# A minibinder against a flavodoxin domain

Our starting design is a helical minibinder of 89 residues, set against a flavodoxin domain-containing protein from Clostridium thermarum.

Target sequence: MGTLIIYATKYGCTERCAKSLSAKLSGKVDLLNIKNGQTPDITKYDKIIIGGSIYAGRIQKSIKDFCINNHSILRNKKLGLFICCGFAENFQQYLTNSFSKELLEAAVSKQCFGGELNLENMKFFDRLVTKMITKAVNKSDTNHKSLTPMILADNISQLAKAIEL

Starting design: SKNLTPQDFVNFLRDTVTSDFTEGEKEFLRELEPIAKEFLEKVRGKLDTNDEYIDEFIEFLEDKGVDYMRADYMTKIFPIFLEYMEKRN

Modelled complex:
């Protein structure tokens, strides 16, 4: 009886978001960083929340593999999903790329928690990536990006409310 | 299977970085280069698809303790390298 929050991080905001989410939940809440190599017994929990960091539009392989390996069990749990990323405008694409259609349909909430990014560094790196695309592959980069450099506390609260209903 | 090598990444940077890159941009790429070379040597002959390369590179960056923002942007550059290699083959 309780909630398990599964995430993957070595460094960065995903662990902080998982802890913030945990603080908004009632009852017993366990946190599991799957980068620590543990295989959790998720059958003991009635509520499961899974989230990870987005790198270049893709969720960490450890989260993806976990979802694949536990697909049938996860479909039968009260499920919440989250991602941490700095580009909220791509949120739906990132969700679709990160989780199966079946898990997305089964989840009671799917949220982007944003990130903790330095805005000046983001502009610097975005310009660098654009230069490299142009030079290396002779393409123009016309993407307009809506930067989300901060944690989105309202979205953490929305997931907490949905999982507790 | 693809057989991307550390020398391929060196060639990619040589062909891509021009005089209009700032010193800060070059410094970041100098940080990336040895990481990418080490990764490519580690996975030599073991991966078949671009998706496998990208997924394993993310794992490699996390294991090395690269902070999230720099890892995210190193991961955004790596597919550019992969596409560069496809166009040259």
């Amino acid at each position: 009886m309780g909630t398990l929050i599964i995430y993957a991080t070595k460094y960065g905001c995903t662990e902080r978001c998982a802890k913030s989410l945990s603080a908004k939940l009632s009852g017993k809440v366990d946190l599991l960083n799957i980068k620590n190599g543990q295989t959790p017994d998720i059958t003991k929990y009635d509520k499961i929340i899974i989230g990870g960091s987005i790198y270049a539009g893709r969720i960490q392989k450890s989260i993806k593999d976990f979802c694949i390996n536990n697909h049938s069990i996860l479909r039968n749990k009260k499920l919440g999903l989250f991602i941490c990323c700095g580009f909220a405008e791509n949120f739906q694409q990132y969700l679709t790329n990160s989780f199966s259609k079946e898990l997305l349909e089964a989840a009671v909430s799917k949220q982007c928690f944003g990130g903790e990014l330095n805005l000046e560094n983001m502009k610097f790196f975005d310009r660098l990536v654009t230069k490299m695309i142009t030079k290396a592959v002779n393409k123009s980069d016309t993407n307009h990006k809506s930067l989300t450099p901060m944690i989105l506390a309202d979205n953490i609260s929305q997931l907490a409310k949905a999982i507790e209903l | 299977s693809k057989n991307l090598t550390p020398q391929d990444f060196v060639n990619f940077l040589r062909d891509t970085v021009t005089s209009d890159f700032t010193e800060g941009e070059k410094e970041f790429l100098r940080e990336l280069e040895p990481i990418a070379k080490e990764f490519l040597e580690k996975v030599r002959g073991k991966l078949d698809t671009n998706d496998e390369y990208i997924d394993e590179f993310i794992e490699f960056l996390e294991d090395k303790g690269v902070d999230y923002m720099r890892a995210d942007y190193m991961t955004k550059i790596f597919p550019i390298f992969l596409e560069y290699m496809e166009k040259r083959n």

The binder's helices 1 and 2, with the loop between them, cover the target helix carrying Leu128, Met132 and Lys135. Helix 3 faces a polar patch around the target's Lys35, Arg58 and Lys61. Helix 4 spans both regions and meets the target's Tyr55 loop.

All structures here, and all verdicts on whether binding rises, falls or holds, come from computation rather than measurement. Each trial edits the best design so far, which we call the template.

## Helix 3 and its neighbours

Trial 1 makes T18V and E62K, and the prediction is a large loss of affinity. On helix 3, the binder's Glu62 forms a salt bridge with the target's Lys35 and hydrogen bonds with its Tyr55 and Gln60, while Thr18, in the loop, only grazes the target's Lys135. The variant cannot be placed reliably. Lysine facing lysine is the natural suspect, though the edits are not separated.

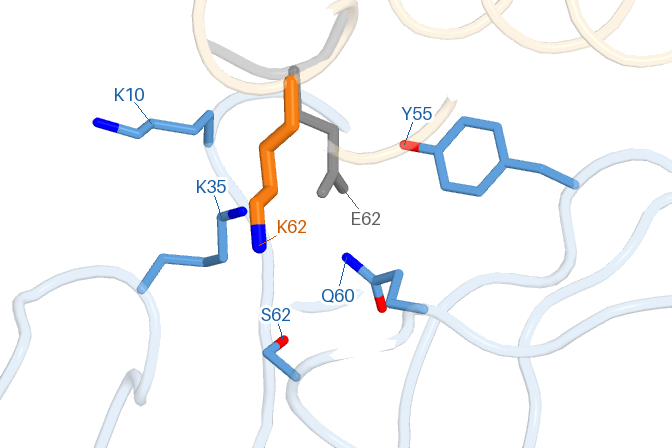
E62K near the target's Lys35, Tyr55 and Gln60, with the variant laid onto the template's pose, the old side chain gray, the new one orange and target residues blue. Each close-up shows one of several predicted models, with close polar atoms joined by dashes; the text counts only contacts that most of the models share.

Trial 2 combines F21Y, I58E and E62L, which are expected to reduce affinity sharply. The binder's Phe21, in the loop, lies against the target's Leu128, Lys131, Met132 and Lys135, and its Ile58, on helix 3, against the target's Tyr55 and Arg58. Both become more polar, while leucine cannot supply Glu62's polar bonds. With no dependable pose, any of these could be responsible.

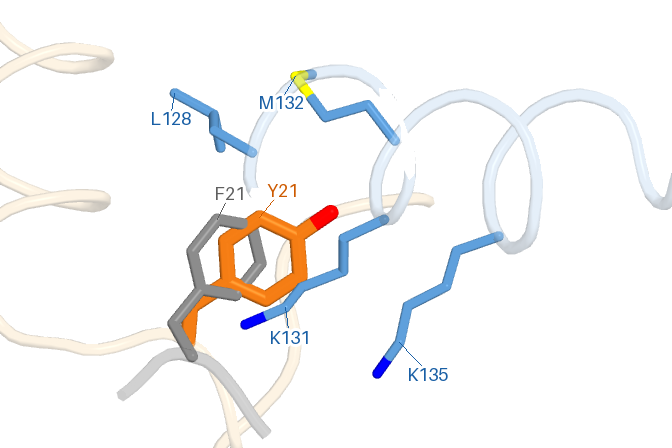
F21Y beside the target's Leu128, Lys131, Met132 and Lys135.

Trial 3 brings D55N, D63P, Y68H and A71Q, for a large predicted loss. On helix 3, the binder gives up the charge pairing Asp55 with the target's Arg58 and takes a potentially helix-breaking proline at peripheral position 63. On helix 4, its Tyr68 packs against the target's Ser53, Ile54, Tyr55 and Leu117 and hydrogen bonds to that Ile54's backbone. Histidine may fall short, and glutamine may crowd the target's Tyr55 where Ala71 fits. The model settles on no clear arrangement.

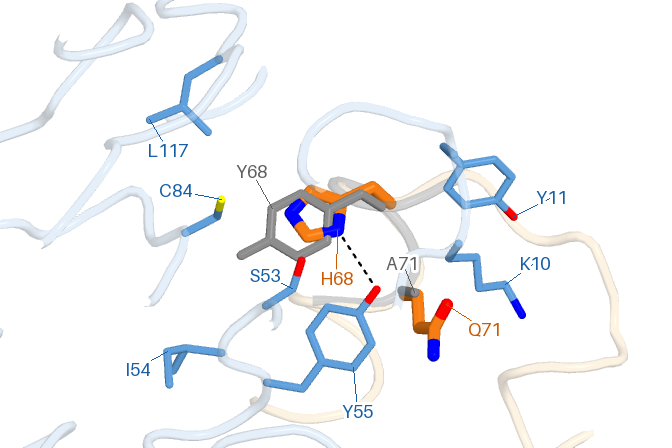
Y68H and A71Q near the target's Ser53, Ile54, Tyr55 and Leu117.

Trial 4 is E52D alone, and predicted affinity is essentially unchanged. Neither acid at this helix 3 position holds a lasting contact with the target, so shortening the side chain probably matters little. We keep the template.

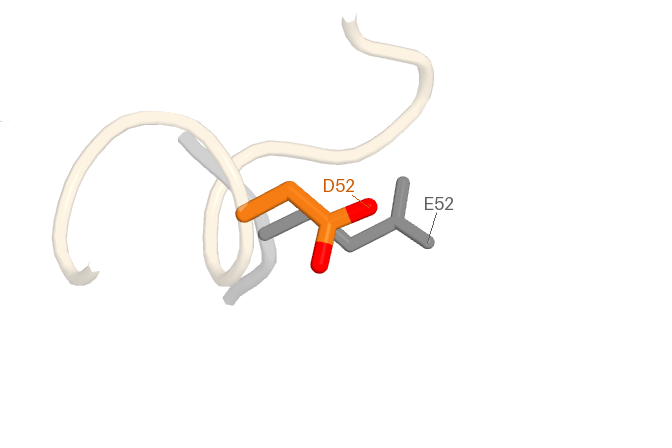
E52D, with no target residue close enough to be drawn.

## Around the target's Met132 helix

With D55E, K76Q, I80V and E83R, trial 5 is expected to reduce affinity greatly. On helix 4, the binder's Lys76 rests on the target's Ala56, Ile80 covers its Met132 and Ile133, and Glu83 pairs with its Lys139. Valine offers less nonpolar surface and arginine invites repulsion, whereas D55E on helix 3 keeps its charge. These remain inferences, since no trustworthy pose emerges.

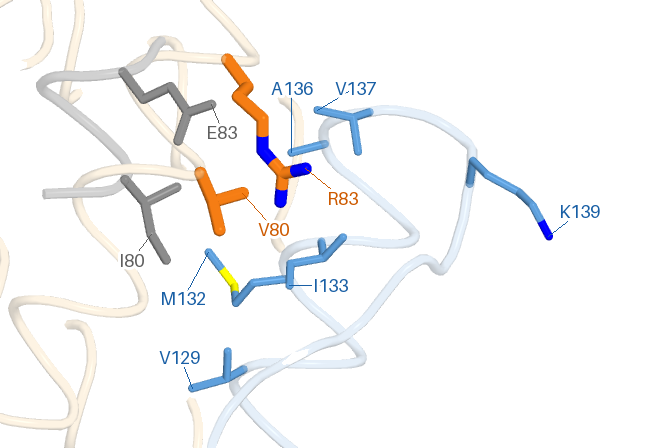
I80V and E83R by the target's Met132, Ile133, Val137 and Lys139.

Trial 6 pairs L13E with L29I, and a steep predicted loss follows. The binder's Leu13, on helix 1, brushes the target's Met132, and Leu29, on helix 2, packs against it. The variant's position is uncertain. A charge in these oily surroundings, or a side chain branching closer to the backbone, could upset the interface or the binder's own core.

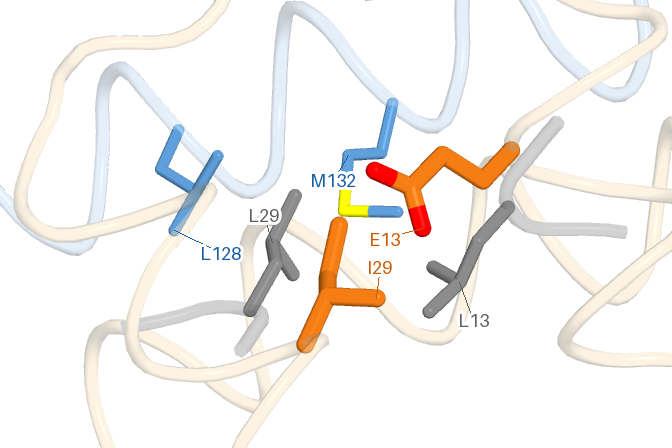
L29I and L13E near the target's Leu128 and Met132, with the variant laid onto the template's pose.

Trial 7, T18S with D51N, is expected to reduce affinity. The binder's Ser18 gains a hydrogen bond to the target's Lys135, but neutral Asn51, on helix 3, loses the salt bridge to the target's Arg58. The binder's Ile54, Asp55 and Glu59 also shed contacts. That loosening of helix 3 may outweigh the new bond and some added packing on helix 4.

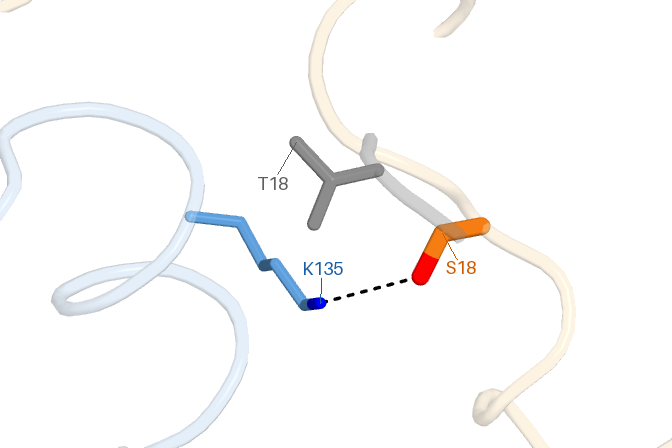
T18S beside the target's Lys135.

## Helix 4 and the Tyr55 loop

Trial 8 introduces F12T and D72I, leaving predicted affinity about level. On helix 1, threonine gives up Phe12's packing against the target's Met132 and Ala136. On helix 4, isoleucine loses Asp72's hydrogen bond to the target's Ala56 backbone, but keeps contact with its Tyr55 and reaches its Leu117. Gains and losses may cancel, and the template stands.

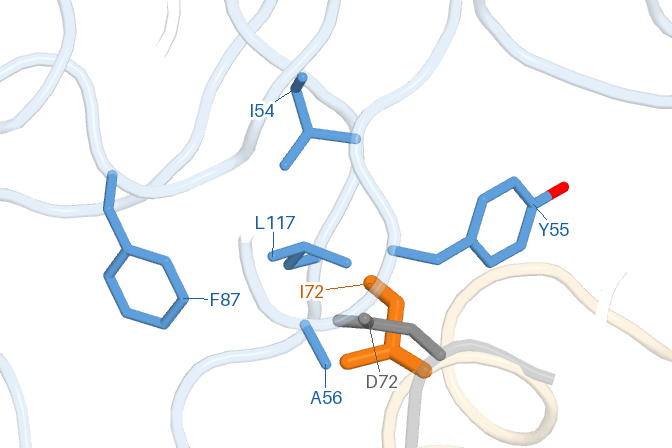
D72I among the target's Tyr55, Ala56 and Leu117.

Trial 9 makes the single edit T75A, which is expected to enhance affinity. The binder's Thr75, on helix 4, packs against the target's Tyr55 and Ala56, whereas alanine hardly reaches them. The contacts do not explain the gain; alanine may favor the helix or relieve crowding. This variant becomes the template.

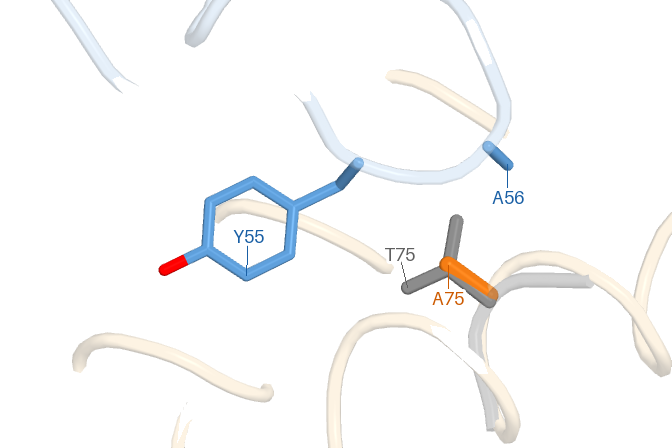
T75A next to the target's Tyr55 and Ala56.

## The Lys61 and Leu117 surfaces

Trial 10 joins E56W, E59F, E62S and M69L, with a large predicted loss. Helix 3 gives up the acids Glu59 and Glu62, both paired with the target's Lys35, along with Glu56, which skims its Lys61. On helix 4, leucine replaces Met69, which nestles against the target's Leu117, Asn121, Met122 and Phe125. No reliable pose results, but stripping negative charge opposite lysines is a plausible cause.

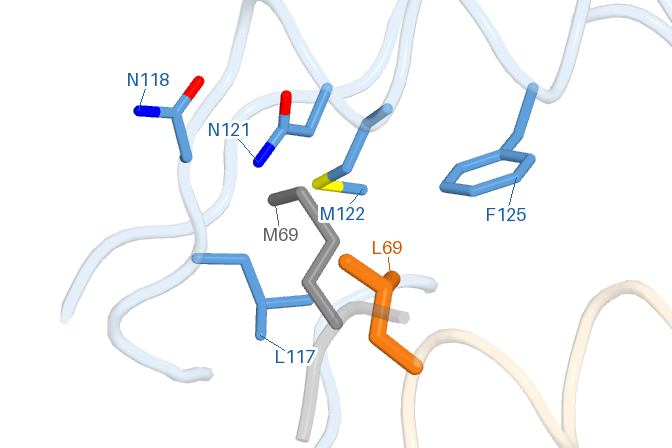
M69L near the target's Leu117, Asn121, Met122 and Phe125.

Trial 11 makes K2P, E33R, E56Y and M69E, and the result is a predicted gain. The binder's Tyr56 now packs on the target's Lys61. Its Glu69 still touches the target's Leu117 and Asn121, trading other packing for hydrogen bonds to Asn121 and the Asn118 backbone. This site apparently accommodates a polar tip. Binder positions 2, near the chain's start, and 33, on helix 2, stay clear of the target. No edit can claim the credit alone, and all four enter the template.

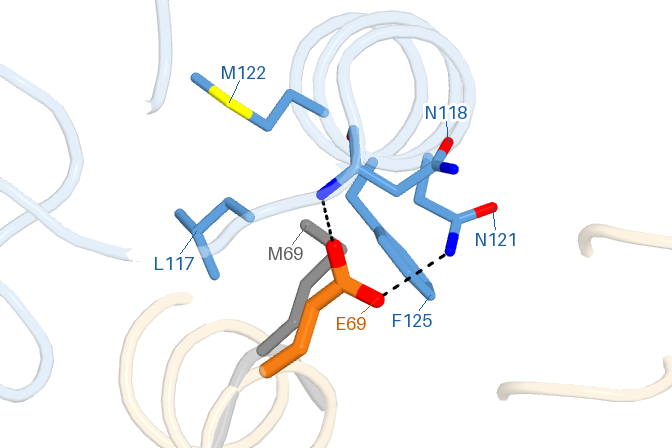
M69E beside the target's Leu117, Asn118 and Asn121.

## The hydrophobic face and its rim

In trial 12, F12L, E25D, L29A and I80T are expected to reduce affinity severely. The binder's Phe12, Leu29 and Ile80 all touch the target's Met132, and each shrinks. On helix 2, the binder's Glu25 packs on the target's Phe124 and Leu128 and pairs with its Lys131, a reach aspartate may lack. The pose is unresolved. Since losing Phe12 is tolerated in trial 8, the other edits or their combined effect seem likelier causes.

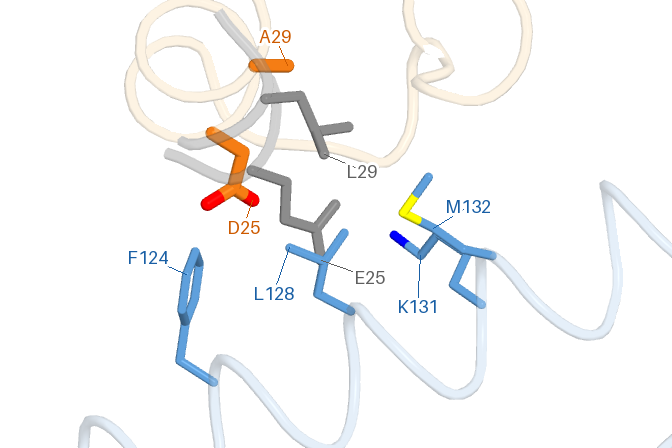
E25D and L29A near the target's Phe124, Leu128, Lys131 and Met132, with the variant laid onto the template's pose.

Trial 13 tries F28L, L29M, D63S and I80L, with no appreciable change in predicted affinity. On helix 2, the binder's Leu28 keeps the target's Phe125 and Leu128 and adds its Phe124. The binder's Met29 and Leu80 preserve their predecessors' packing around the target's Met132, while Ser63 drops a faint contact with the target's Lys10. This face seems to accept swaps among sizeable nonpolar residues. The template is retained.

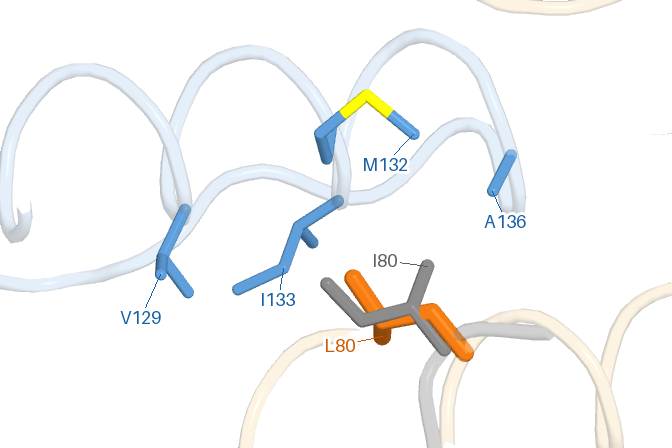
I80L against the target's Met132 and Ile133.

Trial 14, with V10I, T18S and Y84W, is expected to enhance affinity. On helix 4, the binder's Tyr84 only skirts the target's Ala136 and Val137, but the broader tryptophan packs on Ala136, which may help. Position 10, on helix 1, stays off the interface. Here Thr18 hydrogen bonds to the target's Lys135 and Ser18 barely reaches it, the reverse of trial 7, so that bond looks changeable. All three edits are carried forward.

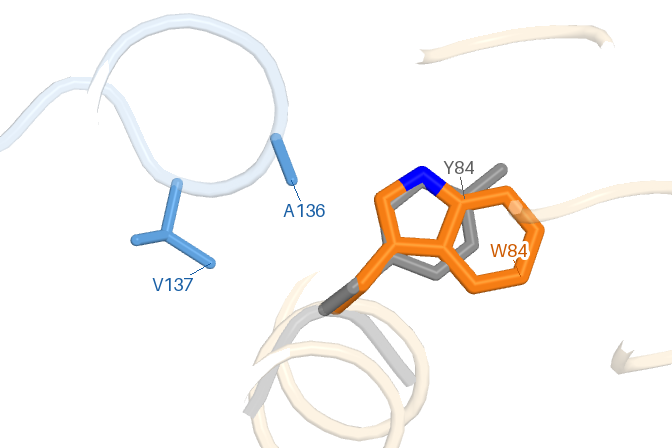
Y84W beside the target's Ala136 and Val137.

## The Lys61 patch and Ala56

Trial 15 is E59D, and predicted affinity holds steady. In this template, Glu59 on helix 3 only brushes the target's Lys35, Lys61 and Ser62. Aspartate packs on that Lys61, and the binder's Glu62 regains a hydrogen bond to the target's Tyr55. Either acid appears to serve, and we keep glutamate.

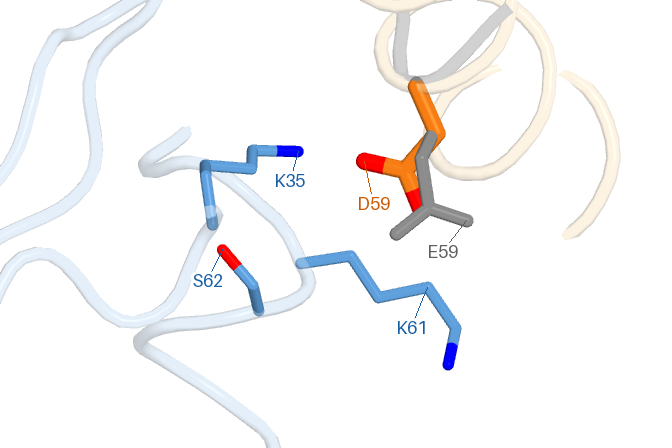
E59D near the target's Lys35, Lys61 and Ser62.

Trial 16 couples D72N with P79I, giving a predicted gain. The binder's Asn72 keeps the hydrogen bond to the target's Ala56 backbone without a charge, though it no longer packs on the target's Tyr55. The binder's Ile79 just touches Ala56, and its Lys76 gains contact with the target's Val129. Removing a proline may also steady helix 4, but the contributions are not separated. Both edits are kept.

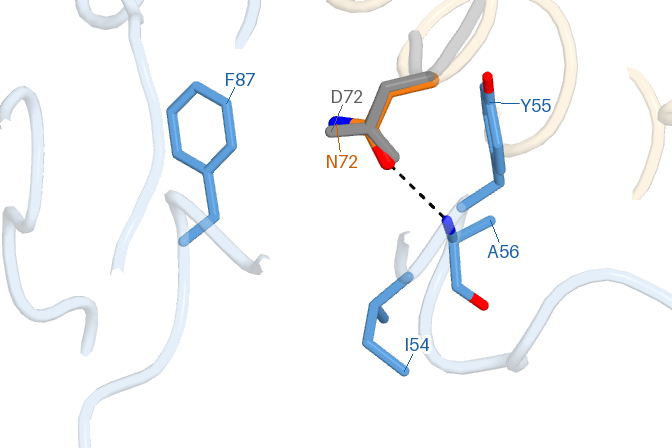
D72N beside the target's Tyr55 and Ala56.

## What this target wants

The best design comes from trial 16 and carries K2P, V10I, T18S, E33R, E56Y, M69E, D72N, T75A, P79I and Y84W. Its interface is modelled with confidence, and its predicted affinity is far above that of the start.

Final design: SPNLTPQDFINFLRDTVSSDFTEGEKEFLRELRPIAKEFLEKVRGKLDTNDEYIDYFIEFLEDKGVDYERANYMAKIFIIFLEWMEKRN

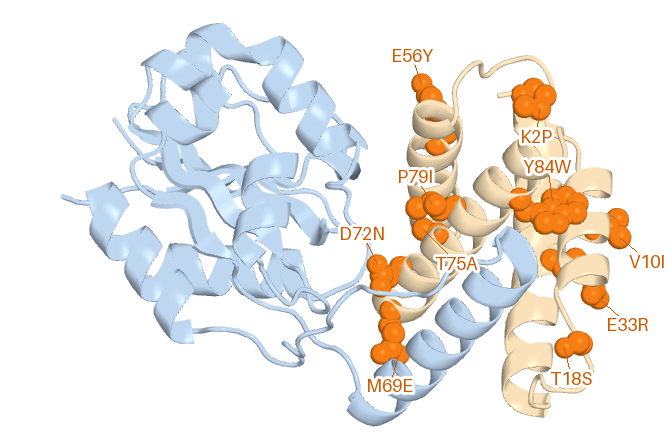
The final complex, with the target pale blue, the binder pale orange and side chains that differ from the start as orange spheres.

The predictions favor sizeable nonpolar side chains at binder positions 21, 28, 29, 77 and 80, covering the target's Phe125, Leu128, Met132 and Ile133. Around them, the binder's Asp20, Glu25 and Glu83 meet target lysines. On helix 3, acids at 51, 55 and 62 answer the target's Arg58, Lys64 and Lys35.

Along helix 4, the favored design keeps Tyr68 and Ala71 against the target's Tyr55 loop and Tyr73 on its Phe125, Asp126 and Val129. Alanine at binder position 75 is the one predicted gain traced to a single edit. The binder's Tyr56, Glu69, Asn72, Ile79 and Trp84 are supported only in combination.

The predictions argue against removing or reversing the charges at binder positions 51, 62 and 83, shrinking the residues at 29 and 80, or adding charge beside the target's Met132. Each warning rests on grouped edits, so the broad pattern is firmer than any one substitution: keep the hydrophobic face covered, and meet the target's basic residues with acids.